Q: The target is the antirestriction protein of Geomicrobium sp. JCM 19055: MLQSNQELGDFNILVDCCDELEDAVKLFEEGNYLIHEASTDEELGHSLMEARGYLDHLPEEVTYCFDYDDYGFQEQCNGLFYKGSEHYIEVI

The starting antibody Fv is: VH: EVQLQQSGAELVRPGASVKLSCTASGFTFTDYNMHWVKQRPEQGLEWIGRILVSLGLKRYAPKFQDKATITADTSSNTAYLQLSSLTSEDTAVYYCTRSYFNGFIILDYWGQGTTLTVSS VL: DIQMTQTTSSLSASLGDRVTISCRASQDLRGYLNWYQQKPDGTVKLLIYYASNLHSGVPSRFSGSGSGTDYSLTISNLEQEDIATYFCQQQVGNRVTFGGGTKVEIK

A model of the two together, with the target as the first chain:
Amino acid sequence: MLQSNQELGDFNILVDCCDELEDAVKLFEEGNYLIHEASTDEELGHSLMEARGYLDHLPEEVTYCFDYDDYGFQEQCNGLFYKGSEHYIEVI
Amino acid sequence: EVQLQQSGAELVRPGASVKLSCTASGFTFTDYNMHWVKQRPEQGLEWIGRILVSLGLKRYAPKFQDKATITADTSSNTAYLQLSSLTSEDTAVYYCTRSYFNGFIILDYWGQGTTLTVSS
Amino acid sequence: DIQMTQTTSSLSASLGDRVTISCRASQDLRGYLNWYQQKPDGTVKLLIYYASNLHSGVPSRFSGSGSGTDYSLTISNLEQEDIATYFCQQQVGNRVTFGGGTKVEIK
Repeated sequence: MLQSNQELGDFNILVDCCDELEDAVKLFEEGNYLIHEASTDEELGHSLMEARGYLDHLPEEVTYCFDYDDYGFQEQCNGLFYKGSEHYIEVI
Repeated sequence: EVQLQQSGAELVRPGASVKLSCTASGFTFTDYNMHWVKQRPEQGLEWIGRILVSLGLKRYAPKFQDKATITADTSSNTAYLQLSSLTSEDTAVYYCTRSYFNGFIILDYWGQGTTLTVSS
Repeated sequence: DIQMTQTTSSLSASLGDRVTISCRASQDLRGYLNWYQQKPDGTVKLLIYYASNLHSGVPSRFSGSGSGTDYSLTISNLEQEDIATYFCQQQVGNRVTFGGGTKVEIK
């Protein structure tokens, strides 16, 4: 089902991040992924905190001082991620 | 007892293809990534790529993207490395090794290695 | 992409010596580094994971240390069976890189 501009945009991002087209197709069809707009571990850490809802419930001084770079690095190493030029794919 | 049993030595001609195998036993195959590593004579270890067995998702080192194809067969608990358009640069020992399906890649068990010789 | 450097490709030491093998990365690994031993017959085994944790069955004379970009493997009392090549390994960005290896010989 490739009918929305958002779905087509996701597929192009998946193709960019995966090493084989077959894997991008599989992820796209199964829908077990999240796309993070990030080029660095720090940007990934921020995107993860945001996507997981943590930023909505913490005081500004906590979110300002949080080590996003370390969080992005740790989650990438401990989870299943694919890195492209401007995106990370989290397999869920 | 964890075991990774690799197929026997191969002697092949330039330009051909070859498919090496690595049969796993003593653990749940689908809980793991299966990796392939190349070692040329008197040289270091080069990571080729891996397959996440449960989902069939693959990752390759850039220099092997157009050379290698990694597959797995869960019915036989076997991972495969196919190498195409063989040249003398492909003469090496090839190891299979495993890492748990998520988390930091720790290659905790290795196969015995398969010697591939590409010769006219 | 990450470069892994083991500047010493070969070293010789006497039985009983303390031997230290170095590994340097082009970026901070935050302790996510492993060490492997390759015996002369080609057998490869994991020694150390997460910079300093001994894998099951590894003799206590092996230890790992380091942080950031600089890591070390130490053999406190070199034995004949430790003749091998030692490789460091990292994973950042879901790809694996090995150091070039350090061959340890008995002089």

A: All structures and outcomes here are computed predictions, not measurements.

Q: Take H:G56K+H:L57E, numbering sequentially along the heavy (H:) and light (L:) chains and leaving target residues unprefixed. In CDR-H2, H:Gly56 grazes Asp23 and Lys26, while H:Leu57 rests against Asp23, Leu27 and Val91. Is this variant a stronger or weaker binder?

A: Much weaker, as predicted, and the model cannot place it reliably. Charge beside Leu27 and Val91 could be costly, but the mutations cannot be judged separately here.

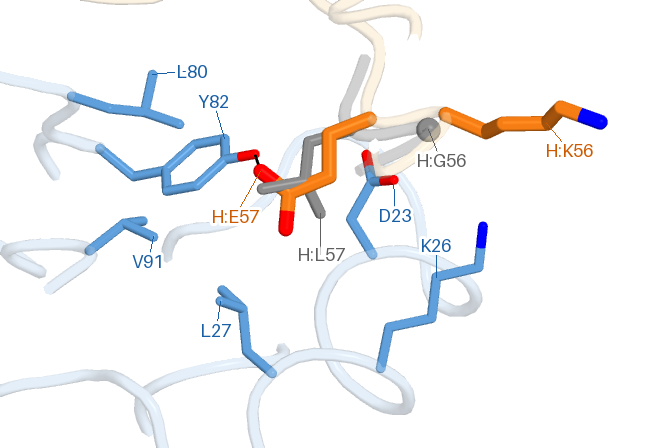
H:G56K+H:L57E near target Asp23, Lys26, Leu27 and Val91, with old side chains gray, new ones orange and target residues blue. In every panel, a dashed line is a polar contact in that particular model; the description keeps to bonds found in a majority of the models.

Q: H:Lys58 forms salt bridges with Glu20, Glu22 and Asp23. Tell me what H:K58R does to affinity.

A: It leaves predicted affinity about unchanged, so the starting design stays. Arginine bridges Glu22 and Asp23, though no longer Glu20. Either positive side chain seems to suit this acidic patch.

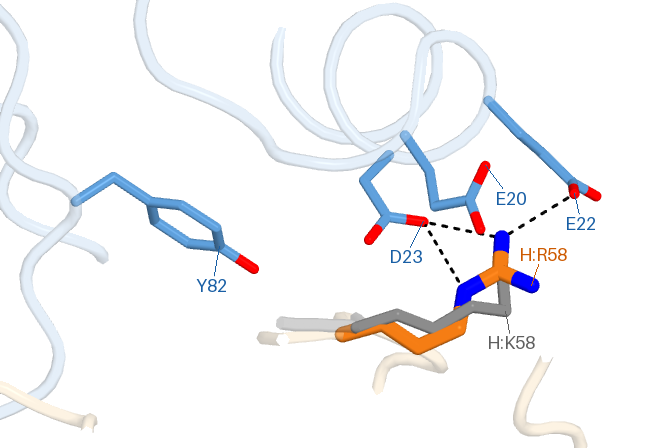
H:K58R with target Glu20, Glu22, Asp23 and Tyr82.

Q: In CDR-H3, H:Gly103 makes a backbone hydrogen bond with Asn78. Does H:G103Q improve or worsen binding?

A: It improves predicted binding and becomes the running best. Glutamine only brushes Cys77 and Asn78, and the hydrogen bond disappears, so the contacts do not explain the gain.

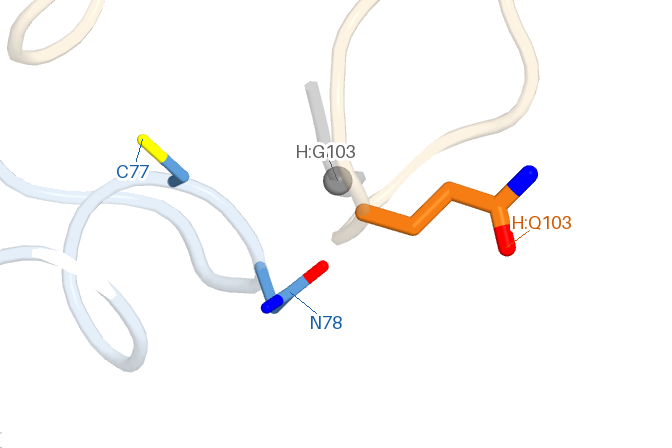
H:G103Q with target Cys77 and Asn78.

Q: H:Leu52 in CDR-H2 just reaches Leu80. Would H:L52Y make a stronger or weaker binder?

A: Stronger, by prediction, and it is carried forward. Tyrosine lies against Leu80, and nearby H:Leu55 now meets Asn32. The broad ring probably covers this hydrophobic strand residue better.

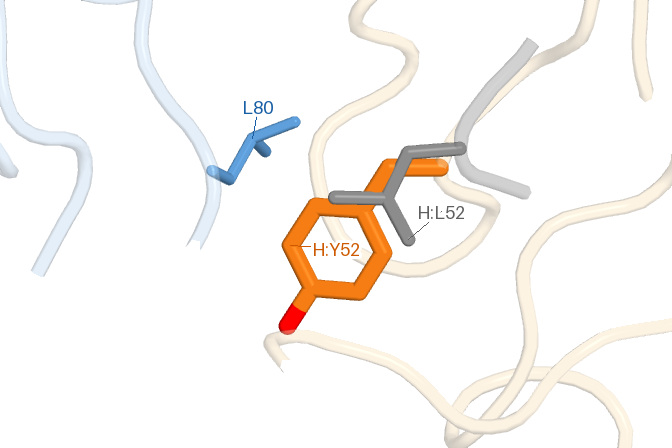
H:L52Y with target Leu80.

Q: H:Asn102 hydrogen-bonds to the Leu80 backbone. L:Tyr32 in CDR-L1 lies along Phe73, Gln74 and Cys77, hydrogen-bonding to Gln74 and Asn78. What does H:N102Q+L:Y32V do to affinity?

A: It raises predicted affinity greatly, and both mutations join the running best. H:Gln102 skims Asn78 and Gly79, while L:Val32 keeps only Cys77. Elsewhere, H:Tyr52 reaches Val91, H:Leu55 reaches Glu30, and H:Phe104 gains a backbone hydrogen bond to Asn78. The loops may settle better, though neither mutation can take sole credit.

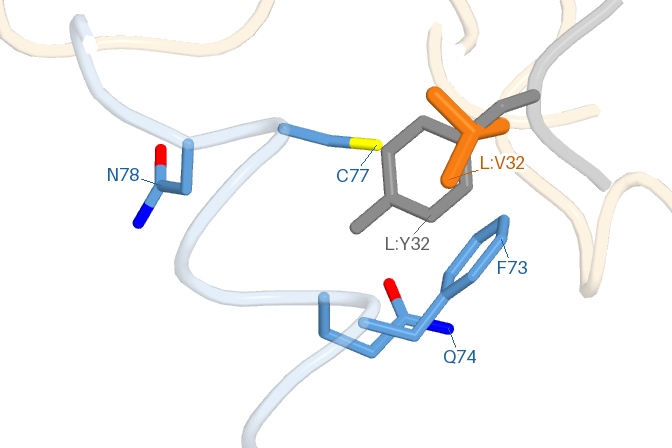
L:Y32V with target Phe73, Gln74, Cys77 and Asn78.

Q: H:Phe101 lightly touches Gly79, Leu80, Val91 and Ile92. Can you tell me whether H:F101L improves or worsens binding?

A: It worsens predicted binding, so phenylalanine stays. Leucine makes no lasting target contact, and H:Tyr52 and H:Leu55 lose Val91 and Glu30, respectively. The ring may help support its neighbors.

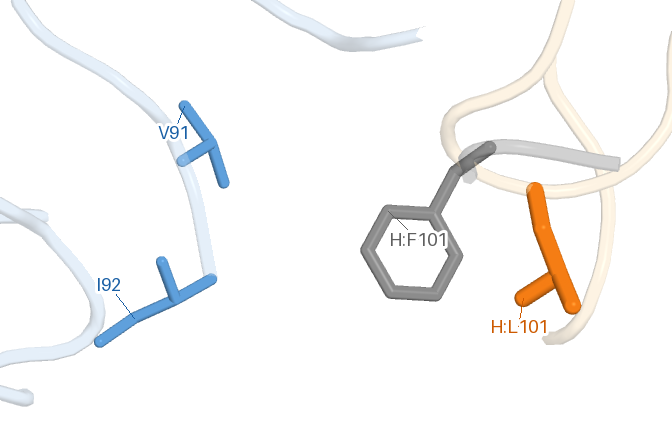
H:F101L with target Val91 and Ile92.

Q: H:Leu57 still sits against Asp23, Leu27 and Val91. With H:L57E alone, would you call the result stronger or weaker?

A: Much weaker in the prediction. The antibody adopts a different pose, with glutamate against the target's Arg52 and Tyr54 and hydrogen-bonded to the latter. The original site, hydrophobic and bordered by Asp23, probably disfavors a carboxylate.

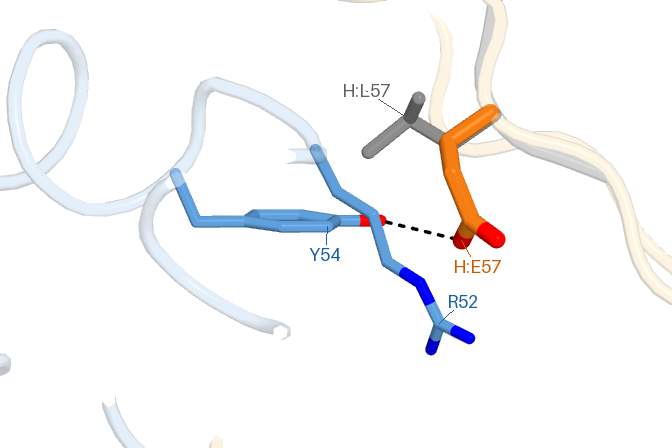
H:L57E with target Arg52 and Tyr54, the earlier binder overlaid on the variant's pose.

Q: L:Gln91 in CDR-L3 nestles against Cys77 and hydrogen-bonds to its backbone. Tell me what L:Q91L does to affinity.

A: It lowers predicted affinity. Leucine retains the packing but cannot make that hydrogen bond, which likely contributes. H:Phe104 also slips off Cys77.

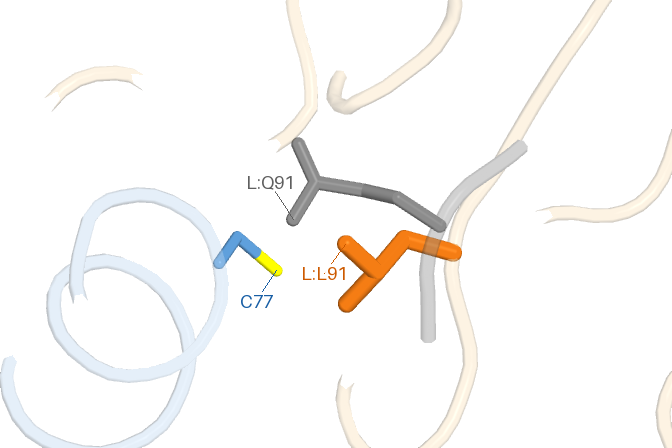
L:Q91L with target Cys77.

Q: At that same glutamine, does L:Q91N improve or worsen binding?

A: It worsens it, according to the model. The shorter asparagine keeps the backbone hydrogen bond but loses the packing against Cys77. Glutamine's advantage may lie in supplying both.

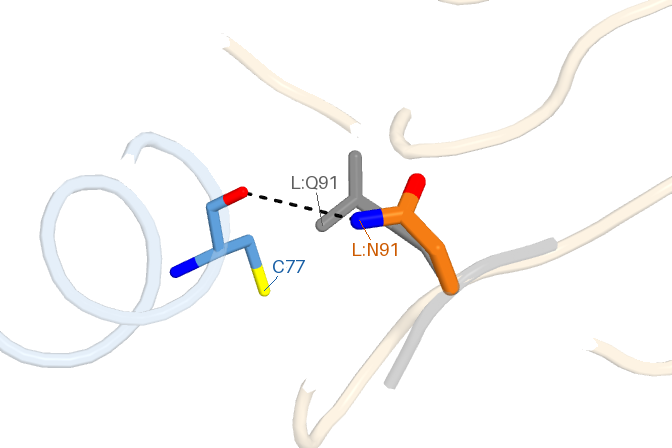
L:Q91N with target Cys77.

Q: L:Tyr50 in CDR-L2 leans on Gln74 and hydrogen-bonds to it. Would L:Y50N bind more strongly or more weakly?

A: Neither; the prediction is comparable, and tyrosine stays. Asparagine has no persistent target contact, which suggests the interaction with Gln74 contributes little.

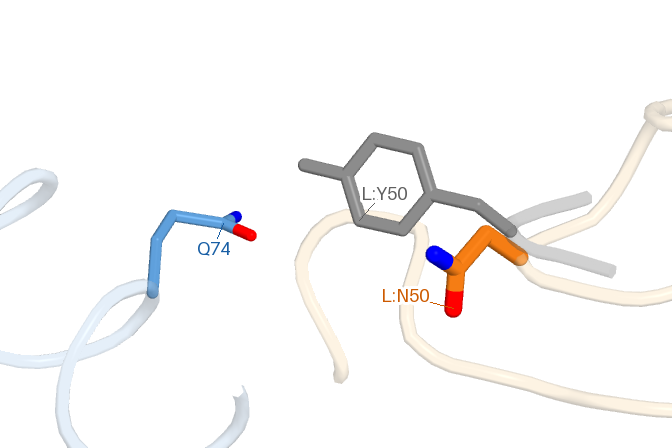
L:Y50N with target Gln74.

Q: H:Leu57 contacts Asp23, Leu27 and Val91, and H:Phe104 covers Cys77 and Asn78. What does H:L57F+H:F104Y do to affinity?

A: It lowers predicted affinity sharply. Both keep their partners, while H:Phe57 adds Lys26 and H:Tyr104 hydrogen-bonds to Gln74. H:Tyr52 loses Val91. Crowding is possible, but the contacts neither explain the drop nor single out a mutation.

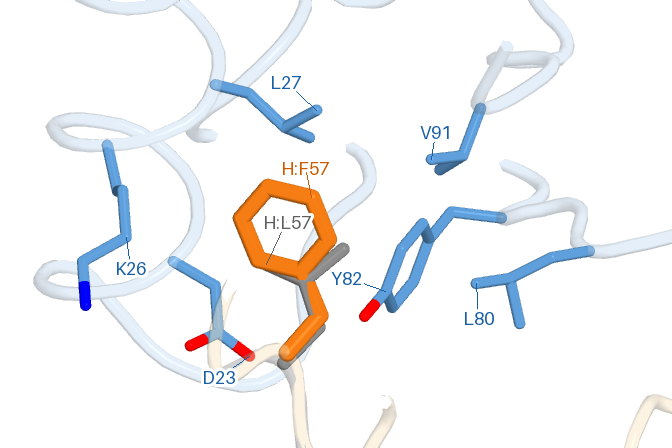
H:L57F with target Asp23, Lys26, Leu27 and Val91.

Q: H:Ile105 in CDR-H3 only grazes Cys77. Does H:I105D improve or worsen binding?

A: It worsens predicted binding greatly. Aspartate grazes Cys77 too, but H:Lys58 lets go of Asp23 and H:Tyr52 of Val91. Isoleucine may support the loop, and extra negative charge is probably unwelcome near so acidic a target.

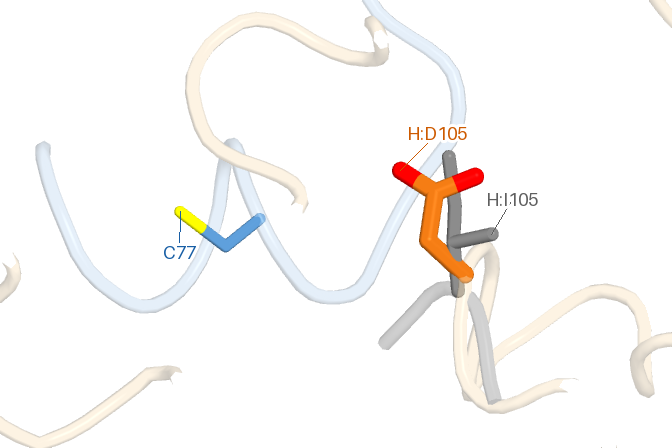
H:I105D with target Cys77.

Q: H:Leu55 in CDR-H2 rests against Glu30 and Asn32. Would H:L55D give a stronger or weaker binder?

A: A much weaker one, as modelled. Aspartate hydrogen-bonds to Asn32 but sits close to the like charge of Glu30. Repulsion and lost packing probably outweigh the new bond.

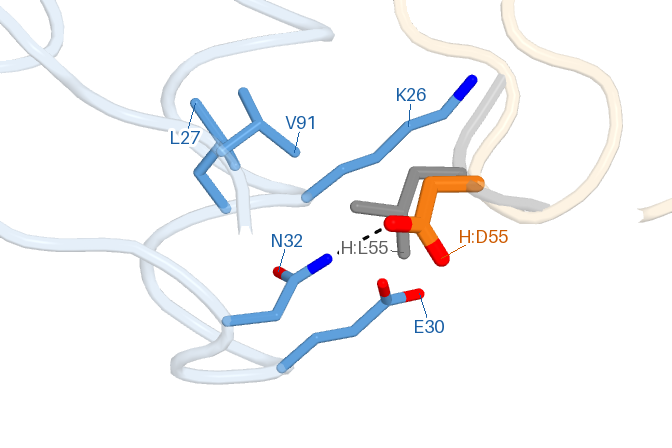
H:L55D with target Lys26, Leu27, Glu30 and Asn32.

Q: H:Tyr52 covers Leu80 and Val91, both of which H:Phe101 brushes. Tell me what H:Y52W+H:F101V does to affinity.

A: It lowers predicted affinity steeply. Tryptophan keeps both partners, while valine falls out of steady contact. That echoes H:F101L, so losing the ring plausibly contributes, but tryptophan's own effect is unknown.

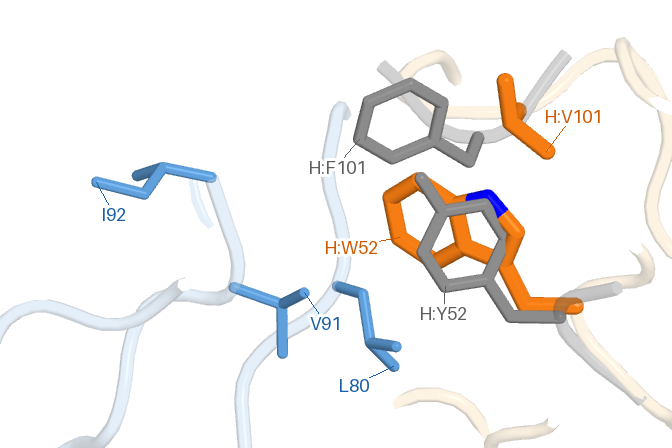
H:Y52W+H:F101V with target Leu80, Val91 and Ile92.

Q: L:Val92 in CDR-L3 sits against Phe73. Does L:V92I improve or worsen binding?

A: Neither; the prediction looks neutral, and valine stays. Isoleucine meets Phe73 as well, so either branched hydrophobic side chain seems adequate.

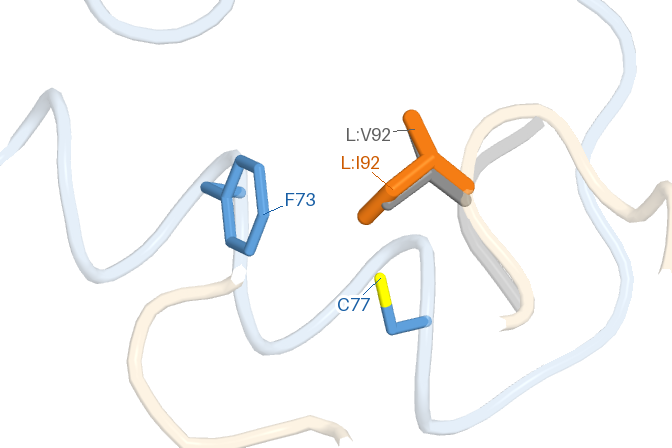
L:V92I with target Phe73 and Cys77.

Q: H:Phe101 skims the patch around Leu80 and Val91, and L:Leu29 in CDR-L1 just touches Phe73. Is H:F101G+L:L29R stronger or weaker?

A: Much weaker, by prediction. L:Arg29 forms a salt bridge with Asp41 and presses against Phe73, but H:Gly101 has no stable contact, and H:Leu55 loses Glu30 and Asn32. The missing ring may matter again, though arginine could share the blame.

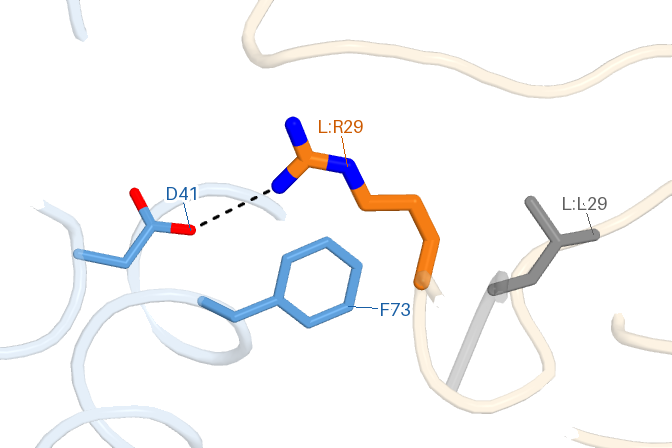
L:L29R with target Asp41 and Phe73.

Q: Returning to L:Gln91, with its packing and hydrogen bond at Cys77, what does L:Q91Y do to affinity?

A: It lowers predicted affinity. Like leucine, tyrosine contacts Cys77 without the hydrogen bond. This again suggests that the position needs both, which only glutamine provides among the residues tried.

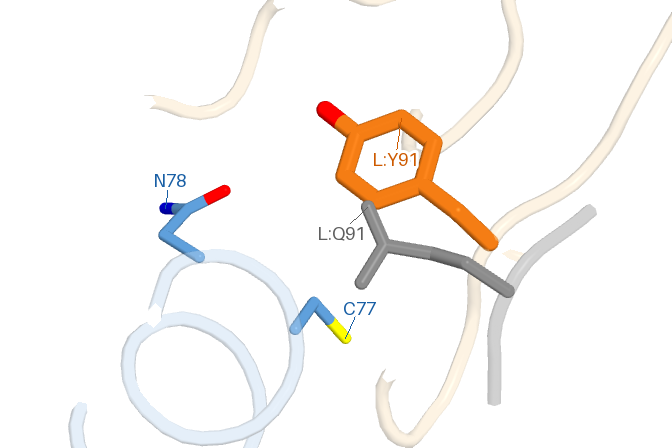
L:Q91Y with target Cys77 and Asn78.

Q: H:Phe101 brushes Gly79, Leu80, Val91 and Ile92, while H:Phe104 lies over Cys77 and Asn78. Does H:F101Y+H:F104V improve or worsen binding?

A: It worsens predicted binding greatly. H:Tyr101 skims Asn78, Gly79 and Leu80 but misses Val91 and Ile92. H:Val104 makes backbone hydrogen bonds with Cys77 and Asn78 yet stops packing against Asn78. Reduced coverage at either position could be responsible.

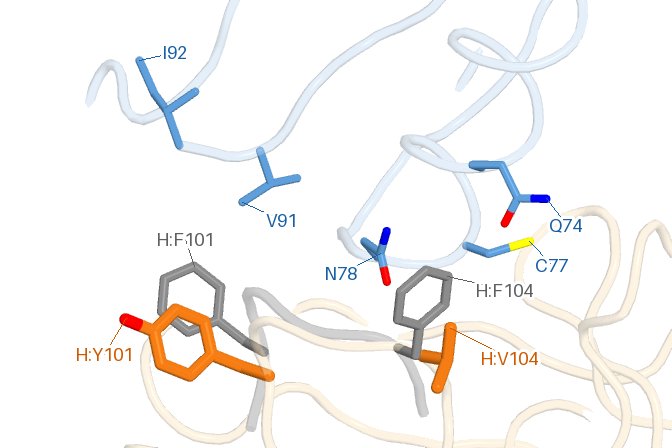
H:F101Y+H:F104V with target Gln74, Cys77, Asn78, Val91 and Ile92.

Q: Which design is best overall?

A: The one carrying H:L52Y+H:N102Q+H:G103Q+L:Y32V. It has a confidently modelled interface and is predicted to bind far better than the start: VH: EVQLQQSGAELVRPGASVKLSCTASGFTFTDYNMHWVKQRPEQGLEWIGRIYVSLGLKRYAPKFQDKATITADTSSNTAYLQLSSLTSEDTAVYYCTRSYFQQFIILDYWGQGTTLTVSS VL: DIQMTQTTSSLSASLGDRVTISCRASQDLRGVLNWYQQKPDGTVKLLIYYASNLHSGVPSRFSGSGSGTDYSLTISNLEQEDIATYFCQQQVGNRVTFGGGTKVEIK

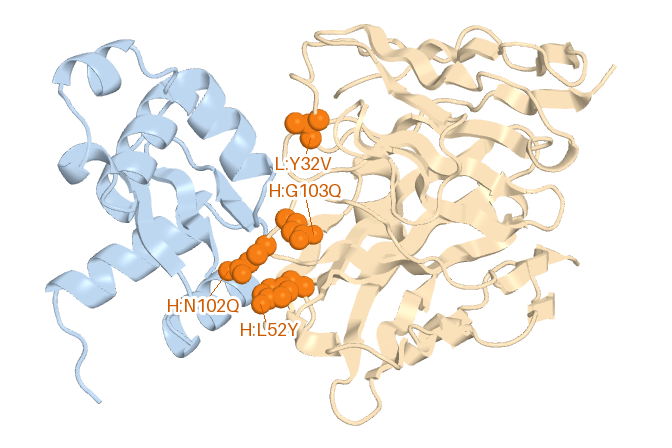
The final complex, with the target pale blue, the binder pale orange and the mutated side chains as orange spheres.

Q: What does this target want from a binder?

A: The predictions favor hydrophobic cover over Leu27, Leu80 and Val91, supplied by H:Tyr52 and H:Leu57, with H:Leu55 alongside at Glu30 and Asn32. They also favor keeping H:Phe101 and H:Ile105, despite their light contacts.

Positive side chains meet the acidic patches: lysine or arginine at H:58 for Glu22 and Asp23, H:Arg59 for Asp19, and L:Arg30 for Asp69 and Asp70. Those last two arginines are never varied.

Around Cys77, the predictions favor L:Gln91, which both packs and hydrogen-bonds. The best design also places H:Phe104 and L:Val32 there, with glutamines at H:102 and H:103, although only H:Gln103 is tested alone. Phe73 accepts valine or isoleucine at L:92, and the ring at L:50 looks dispensable.

The predictions argue against acidic residues at H:55, H:57 and H:105, against shrinking H:Phe101, and against assuming that an added hydrogen bond or salt bridge makes a better design.